Target, a DUF3791 domain-containing protein from Bacteroidales (possibly one domain of it): MSVQRKPDMQHLPPDIDRILLGGRIGIIANAIAGKLDIDSVRALELFYESETCKHLHDKTTGLYLFGDLYIAEEFLQELQKRQ

Starting binder, a 117-residue nanobody: QVQLQESGGGLVQAGGSLRLSCKASGIDFSRFSFTWYRQAPGKERELVALILKSGITFTVDSVKGRFTISRDNVQNTVYLEMNNLKPEDTAVYYCNAGRNSLGLDYWGQGTQVTVSS

Modelled complex:
Amino acid sequence: MSVQRKPDMQHLPPDIDRILLGGRIGIIANAIAGKLDIDSVRALELFYESETCKHLHDKTTGLYLFGDLYIAEEFLQELQKRQ
Amino acid sequence: QVQLQESGGGLVQAGGSLRLSCKASGIDFSRFSFTWYRQAPGKERELVALILKSGITFTVDSVKGRFTISRDNVQNTVYLEMNNLKPEDTAVYYCNAGRNSLGLDYWGQGTQVTVSS
């Protein structure tokens, strides 16, 4: 079992909004998995690689204010656009 | 007795091309999504490209425009065409077949790709 160092913010308490966002990403990935008929780990990996995920973490986009299913749909549209 | 067999790896000069194949048997091929992963020495395995049963694809940004995933549902084979190869593409490449919710998740044994500068 390896010890992993936290990001550069490890000397600050976790932001509750960031913790809650992590839980939302799990829900978003499960919605994607169902829509694409892939397991949730693979859906999570895809979502983390997406522009939608970057925009979700960028508060200036306002995407985090939308519901999890809406964000999952944004990812699905990004996937279609990448074709 | 599900079997995924990768082939097509080898040693290639930077700028060169390879096509990897993943032949699947023992599954209903058309109902699975397929993913190519790679793992370089000392690094975690990473997703490279995925193709859904619908034919929709996803390719990670680091290889976008250079790698193309495709599938042939008649030959039960998934391909990864790799162009303009770079030394950082050196890794063992693994084929994965997956299907939603029931944890159907099958792996090949991998094929080595080595890109020399």

The site is mostly helical. It combines the target's hydrophobic Leu36, Leu46 and Leu79 with charged Arg42, Glu45, Glu49 and Arg82, and includes the Asp37–Ile38–Asp39 loop and terminal Gln83. The nanobody meets it with CDR2, CDR3 and several framework residues. Numbering runs sequentially along each chain and follows no antibody scheme. All structures and binding outcomes here come from computation, and none was measured.

## Round 1

I56T, in CDR2, leaves predicted binding about the same. Threonine rests against the target's Leu79 and Gln83 as isoleucine does, so a smaller, more polar side chain appears sufficient. The starting design remains the running best.

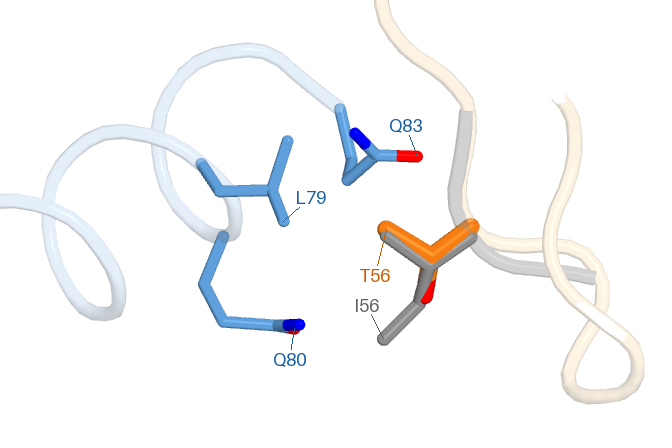
I56T beside target Leu79, Gln80 and Gln83, with the old side chain gray, the new one orange and target residues blue. Each close-up shows one of several predicted models, with close polar atoms joined by dashes; the description keeps to bonds found in a majority of the models.

## Round 2

T57S and F58W in CDR2, with N100R and D105Y in CDR3, are disfavored by the calculation. Ser57 keeps the backbone hydrogen bond to target Gln83, Trp58 extends its packing to target Ser50, and Arg100 adds hydrogen bonds to target Asp37 and Ser40. However, Tyr105 gives up the salt bridge to target Arg42, and binder Thr59 loses its bond to target Arg82. These losses may outweigh the gains, though no change is isolated. The set is dropped.

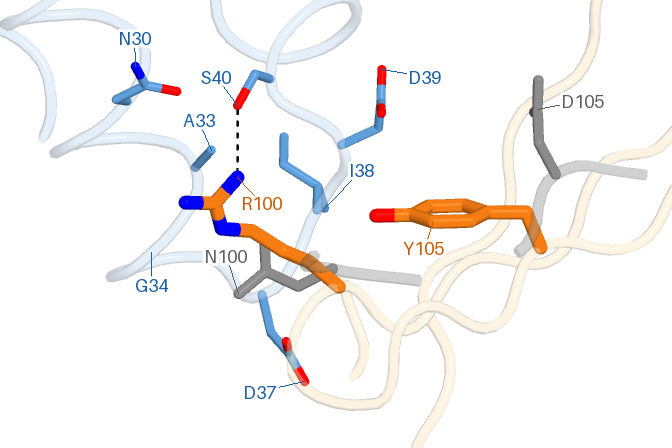
N100R and D105Y with target Asn30, Ala33, Gly34 and Asp37 through Ser40.

## Round 3

With T57I alone, the model sees essentially no difference in binding. This CDR2 position bonds to target Gln83 through its backbone, which isoleucine can do as well as threonine. The running best is unchanged.

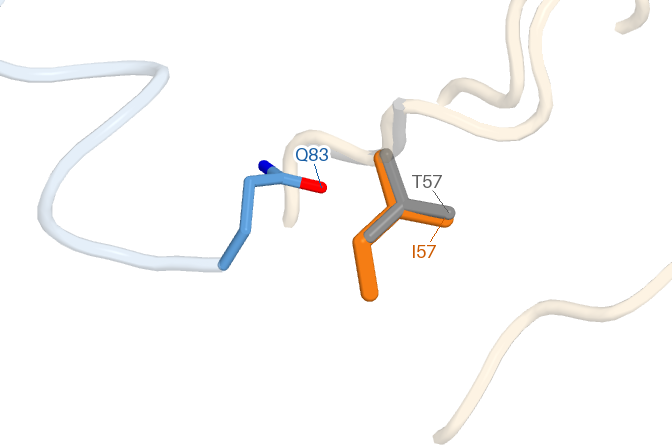
T57I next to target Gln83.

## Round 4

L102R, in CDR3, is predicted to improve binding. Neither leucine nor arginine makes lasting contact with the target, so the contacts do not explain the gain. The variant becomes the running best.

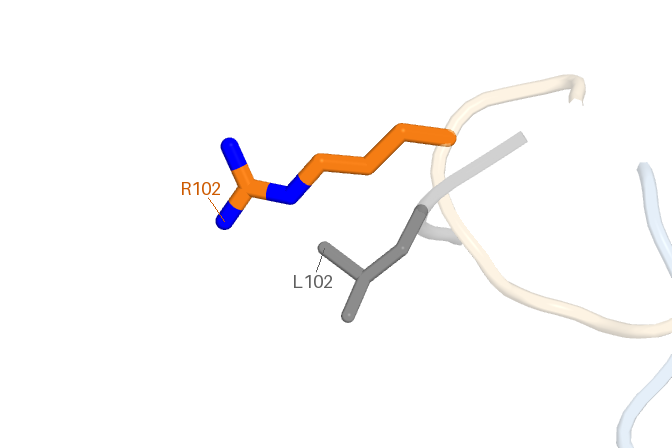
L102R, with no target residue near enough to be drawn.

## Round 5

A design combining S33A in CDR1 with I56T, T57I and N100R is more likely to bind, by the model. Binder residue 33 still only grazes target Ile38, and residues 56 and 57 keep their contacts. Where Asn100 lay against target Asp37 and Ile38, the longer arginine also covers target Ala33 and Gly34 and hydrogen-bonds to Asn30. That reach is a plausible source of the gain, but it is not tested alone. All four changes are carried forward.

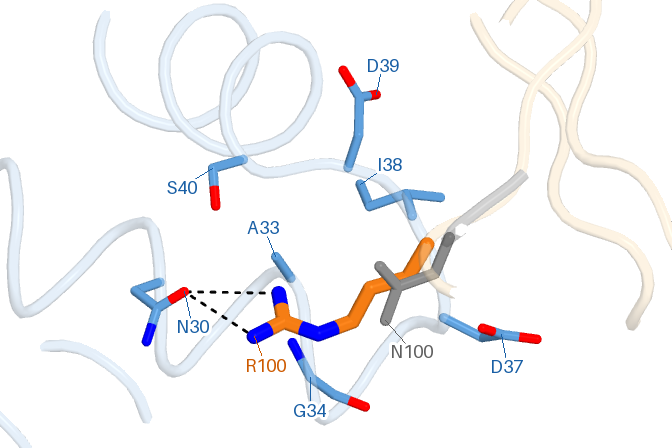
N100R among target Asn30, Ala33, Gly34 and Asp37 through Ser40.

## Round 6

N96T, at the base of CDR3, has no clear effect on predicted binding. In the running best, Asn96 only brushes target Arg42, and threonine makes no persistent contact, so little is lost. Asn96 stays.

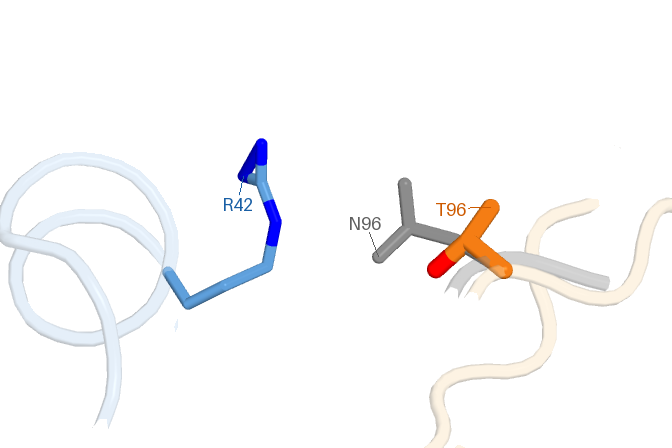
N96T near target Arg42.

## Round 7

The calculation favors G98N in CDR3. Glycine has no stable contact, whereas asparagine fits against target Ile38, Asp39 and Arg42, hydrogen-bonding to Arg42 and to both the backbone and side chain of Asp39. An amide can donate and accept hydrogen bonds, which likely suits these oppositely charged neighbors.

Nearby, binder Asn96 bonds to target Arg42, and binder Arg100 to target Asp37 and Ser40. Some contacts elsewhere lapse, including that of binder Leu50 with target Arg42. Asn98 joins the running best.

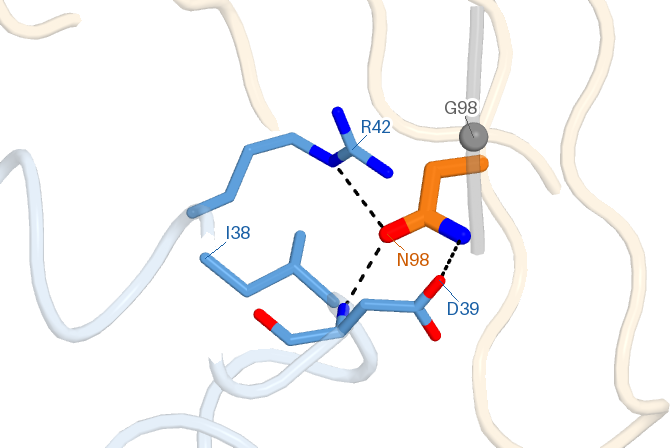
G98N with target Ile38, Asp39 and Arg42.

## Round 8

L52S in CDR2, together with N98K, R99P and R100Y in CDR3, is predicted to impair binding severely. No reliable complex emerges, so only the old contacts can guide interpretation. The set removes the leucine that meets target Leu36 and both side chains that anchor CDR3 around the target loop. Lys98 could also repel target Arg42, and proline could distort CDR3. None of the changes is kept.

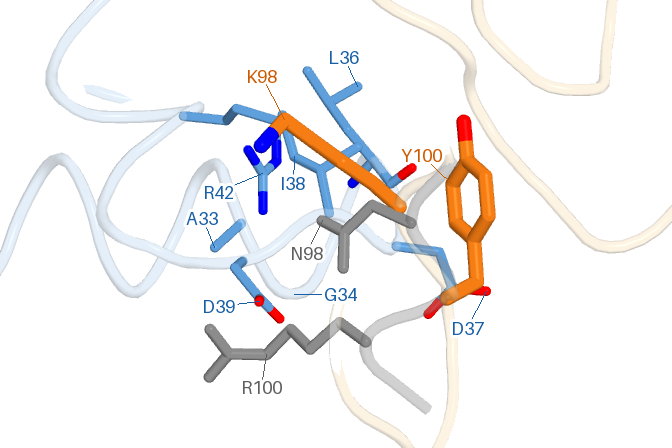
R100Y and N98K, laid onto the earlier design's pose, with target Ala33, Gly34, Leu36 through Asp39, and Arg42.

## Round 9

A33L, F58L, S101G and D105P leave the nanobody far less likely to bind, by the model, which cannot place it with confidence. In the running best, Phe58 spans target Leu46, Glu49, Leu79 and Arg82, Ser101 bonds to target Asp37, and Asp105 pairs with target Arg42. Losing the ring, hydroxyl or charge could each matter, as could added bulk at binder position 33. The running best stands.

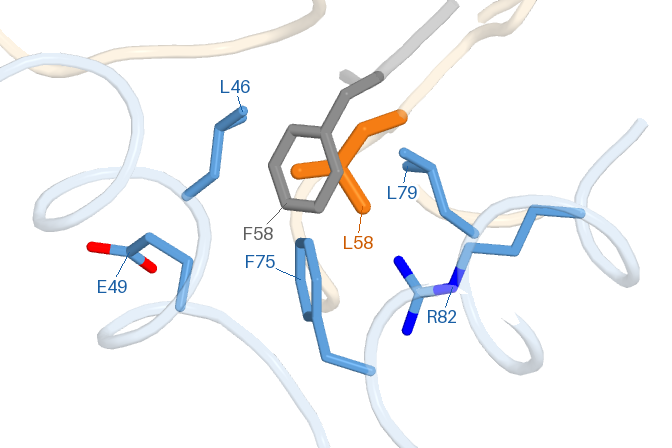
F58L among target Leu46, Glu49, Phe75, Leu79 and Arg82.

## Round 10

Predicted binding holds about level with L52I. Isoleucine preserves the hydrophobic contact with target Leu36. Binder Leu50 picks up target Ile38, while binder Lys53 loses its salt bridge to target Asp37, suggesting that this bridge is not essential. Leu52 is retained.

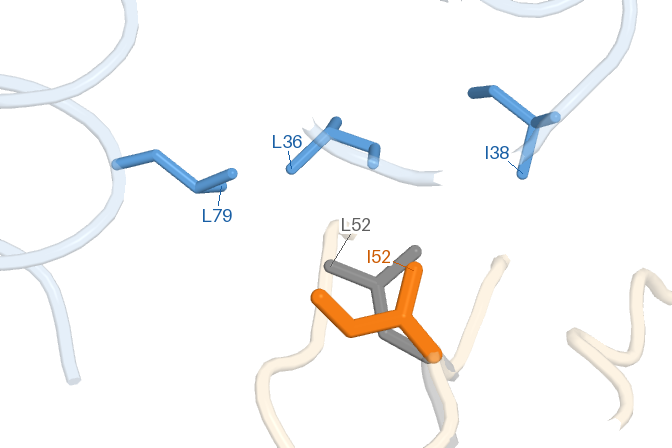
L52I with target Leu36, Ile38 and Leu79.

## Round 11

L52I, F58E, T59Y and R100Y are strongly disfavored by the calculation, which yields no dependable pose. Since L52I is tolerated alone, suspicion falls on the others. Glu58 would put a negative charge beside the target's leucines and Glu49, and Tyr100 is unlikely to reproduce arginine's bonds to target Asn30 and Ser40. Tyr59 adds bulk where the binder backbone meets target Arg82. The set is discarded.

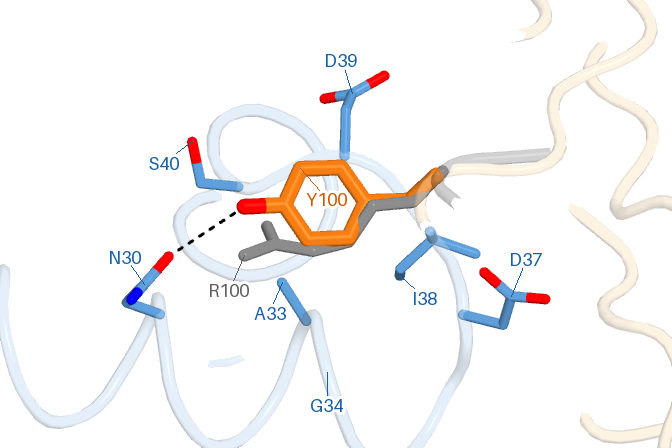
R100Y with target Asn30, Ala33, Gly34 and Asp37 through Ser40.

## Round 12

I57M makes no appreciable difference to predicted binding. The backbone bond to target Gln83 persists, again suggesting that this side chain matters little. Ile57 remains.

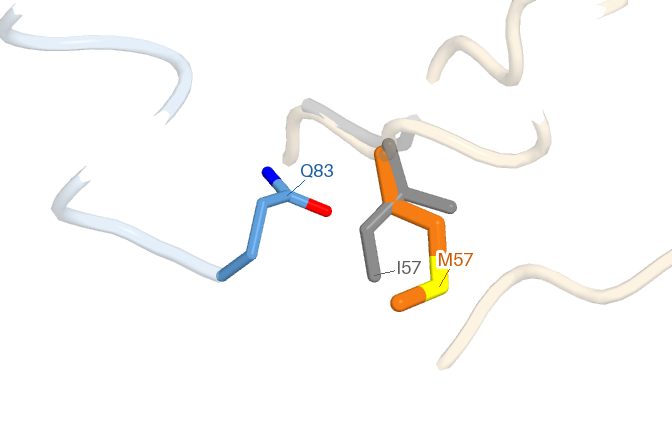
I57M beside target Gln83.

## Round 13

D105Y, now on its own, is predicted to impair binding. Aspartate forms a salt bridge with target Arg42 despite lying near the like-charged target Asp39. Tyrosine only skims Asp39, and both the bridge and binder Asn96's hydrogen bond to Arg42 disappear. The attraction therefore seems worth more than the repulsion costs, and its loss may also help explain round 2. Asp105 is kept.

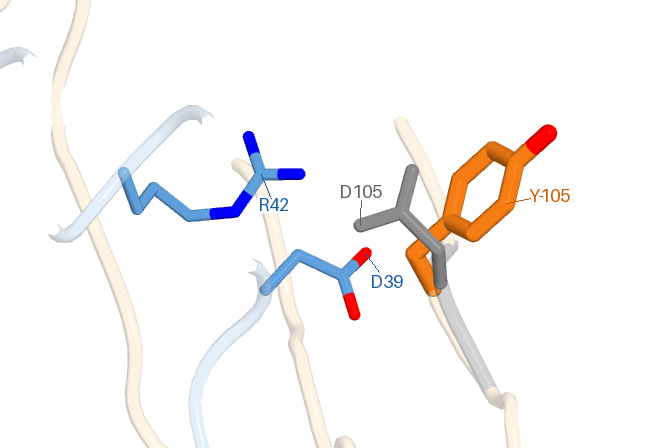
D105Y with target Asp39 and Arg42.

## Round 14

With D28I in CDR1, plus I57T, N98G and R99S, the design is less likely to bind, by the model. Residue 28 stays clear of the target, Thr57 keeps its backbone bond, and Ser99 gains a hydrogen bond to target Asp37. Gly98, however, gives up asparagine's contacts with target Ile38, Asp39 and Arg42. This reversal of round 7 is the likeliest cause, and the changes are dropped.

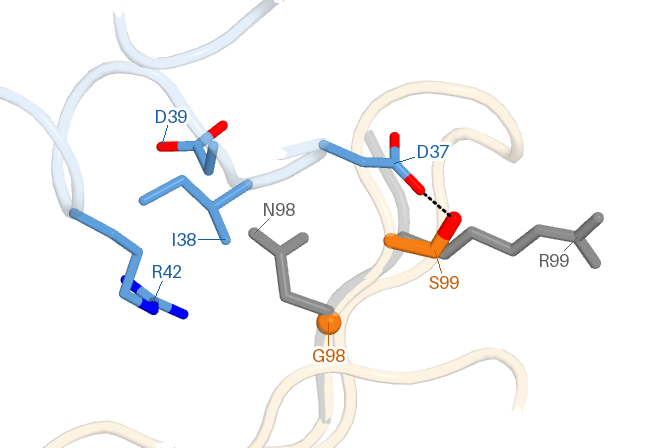
N98G and R99S with target Asp37, Ile38, Asp39 and Arg42.

## Round 15

The calculation is roughly indifferent to I57F. The ring adds packing against target Gln83 while the backbone bond remains, but the extra contact brings no evident benefit. The running best keeps Ile57.

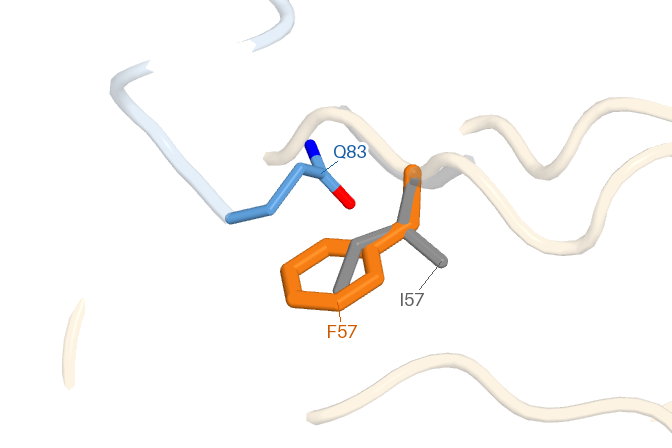
I57F alongside target Gln83.

## Round 16

G55T and T59S in CDR2, with N96R and R99K in CDR3, are predicted to impair binding sharply, and no convincing pose is found. Arg96 would replace a hydrogen-bond partner of target Arg42 with a bulky like charge, a plausible source of conflict. Replacing Gly55 might also strain the CDR2 turn. These possibilities cannot be separated, and the running best is unchanged.

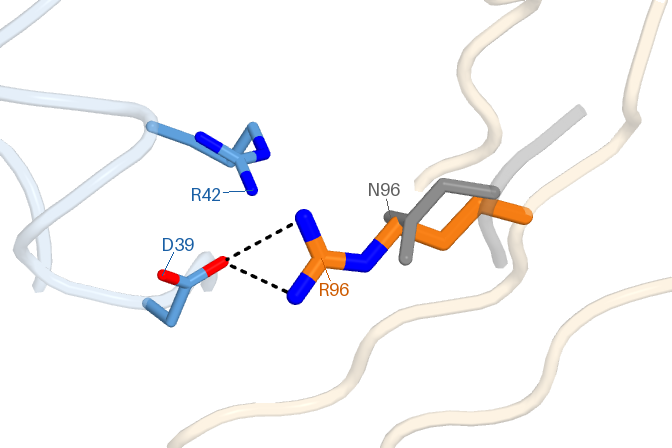
N96R with target Asp39 and Arg42.

## Round 17

The calculation heavily disfavors R31N and T35S in CDR1 combined with K53M and F58N in CDR2. Asn58 still touches target Leu46 and Leu79 and hydrogen-bonds to Arg82, but lacks the ring's packing against Glu49 and Arg82. Met53 loses the salt bridge to target Asp37, and binder Arg100 releases target Ser40. The CDR1 positions have only marginal contacts. Because that bridge also lapses in round 10 without clear cost, the lost ring is the stronger suspect. The set is not adopted.

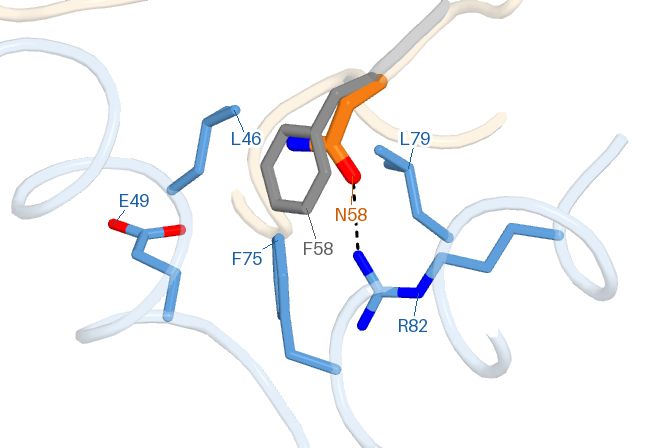
F58N among target Leu46, Glu49, Phe75, Leu79 and Arg82.

## Round 18

L50V, K53R, G55A and R100K make binding less likely, by the model. Val50, Arg53 and Ala55 keep their predecessors' contacts with target Leu46, Asp37 and Gln83, respectively. Lys100 retains the backbone-mediated bonds with target Asp37 but loses those to Asn30 and Ser40. Arginine's guanidinium group may thus offer more than charge here, although the other changes could contribute. The running best is retained.

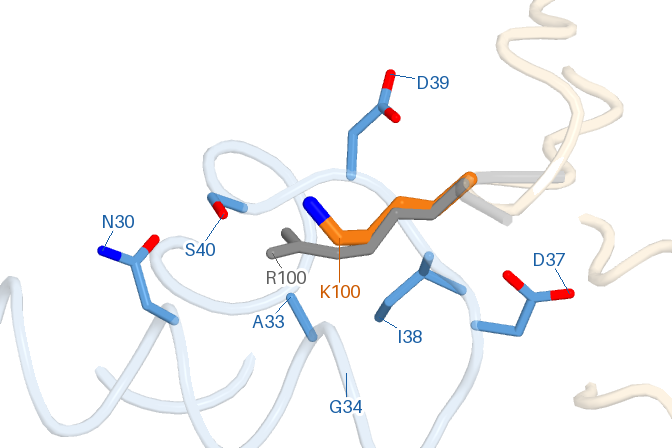
R100K with target Asn30, Ala33, Gly34 and Asp37 through Ser40.

## Final design and target preferences

The best design overall is the one from round 7, carrying S33A, I56T, T57I, G98N, N100R and L102R. It is predicted to bind far better than the start, with a confidently modelled interface.

Final sequence: QVQLQESGGGLVQAGGSLRLSCKASGIDFSRFAFTWYRQAPGKERELVALILKSGTIFTVDSVKGRFTISRDNVQNTVYLEMNNLKPEDTAVYYCNANRRSRGLDYWGQGTQVTVSS

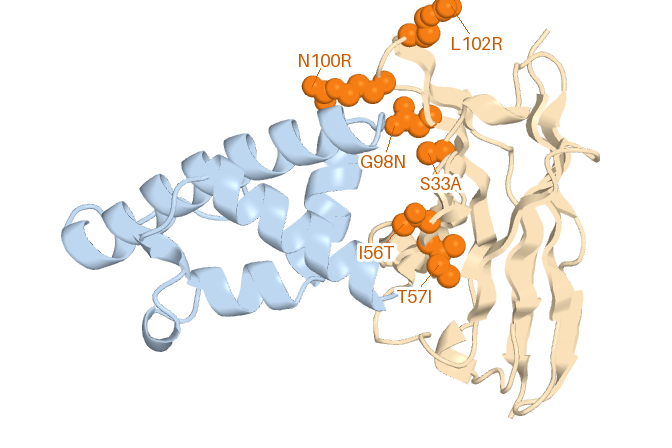
The whole final complex, with the target pale blue, the binder pale orange and side chains that differ from the start shown as orange spheres.

The predictions favor a polar CDR3 fitted around the target's Asp37–Arg42 segment. The clearest support is for an amide at binder position 98, linking target Asp39 and Arg42, and an acidic residue at 105, pairing with Arg42. Arginine at 100, reaching target Asn30 and Ser40, appears useful on the evidence of combined changes, and binder Asn96 and Ser101 complete the network. Arginine at 102 is favored without an evident contact.

On the hydrophobic side, the predictions favor keeping binder Phe58 across target Leu46 and Leu79, with leucine or isoleucine at 52 against target Leu36. Binder Leu47 and Leu50 also cover target Leu46, while framework Tyr37 bonds to target Arg42 and Glu45. Binder position 56 accepts isoleucine or threonine, and 57, which binds through its backbone, accepts varied side chains.

The predictions argue against giving up the charge at binder position 105 or the amide at 98. More tentatively, since the evidence comes from combined changes, they disfavor a nonaromatic residue at 58, tyrosine or lysine at 100, and a positive charge at 96 or 98 beside the target's Arg42.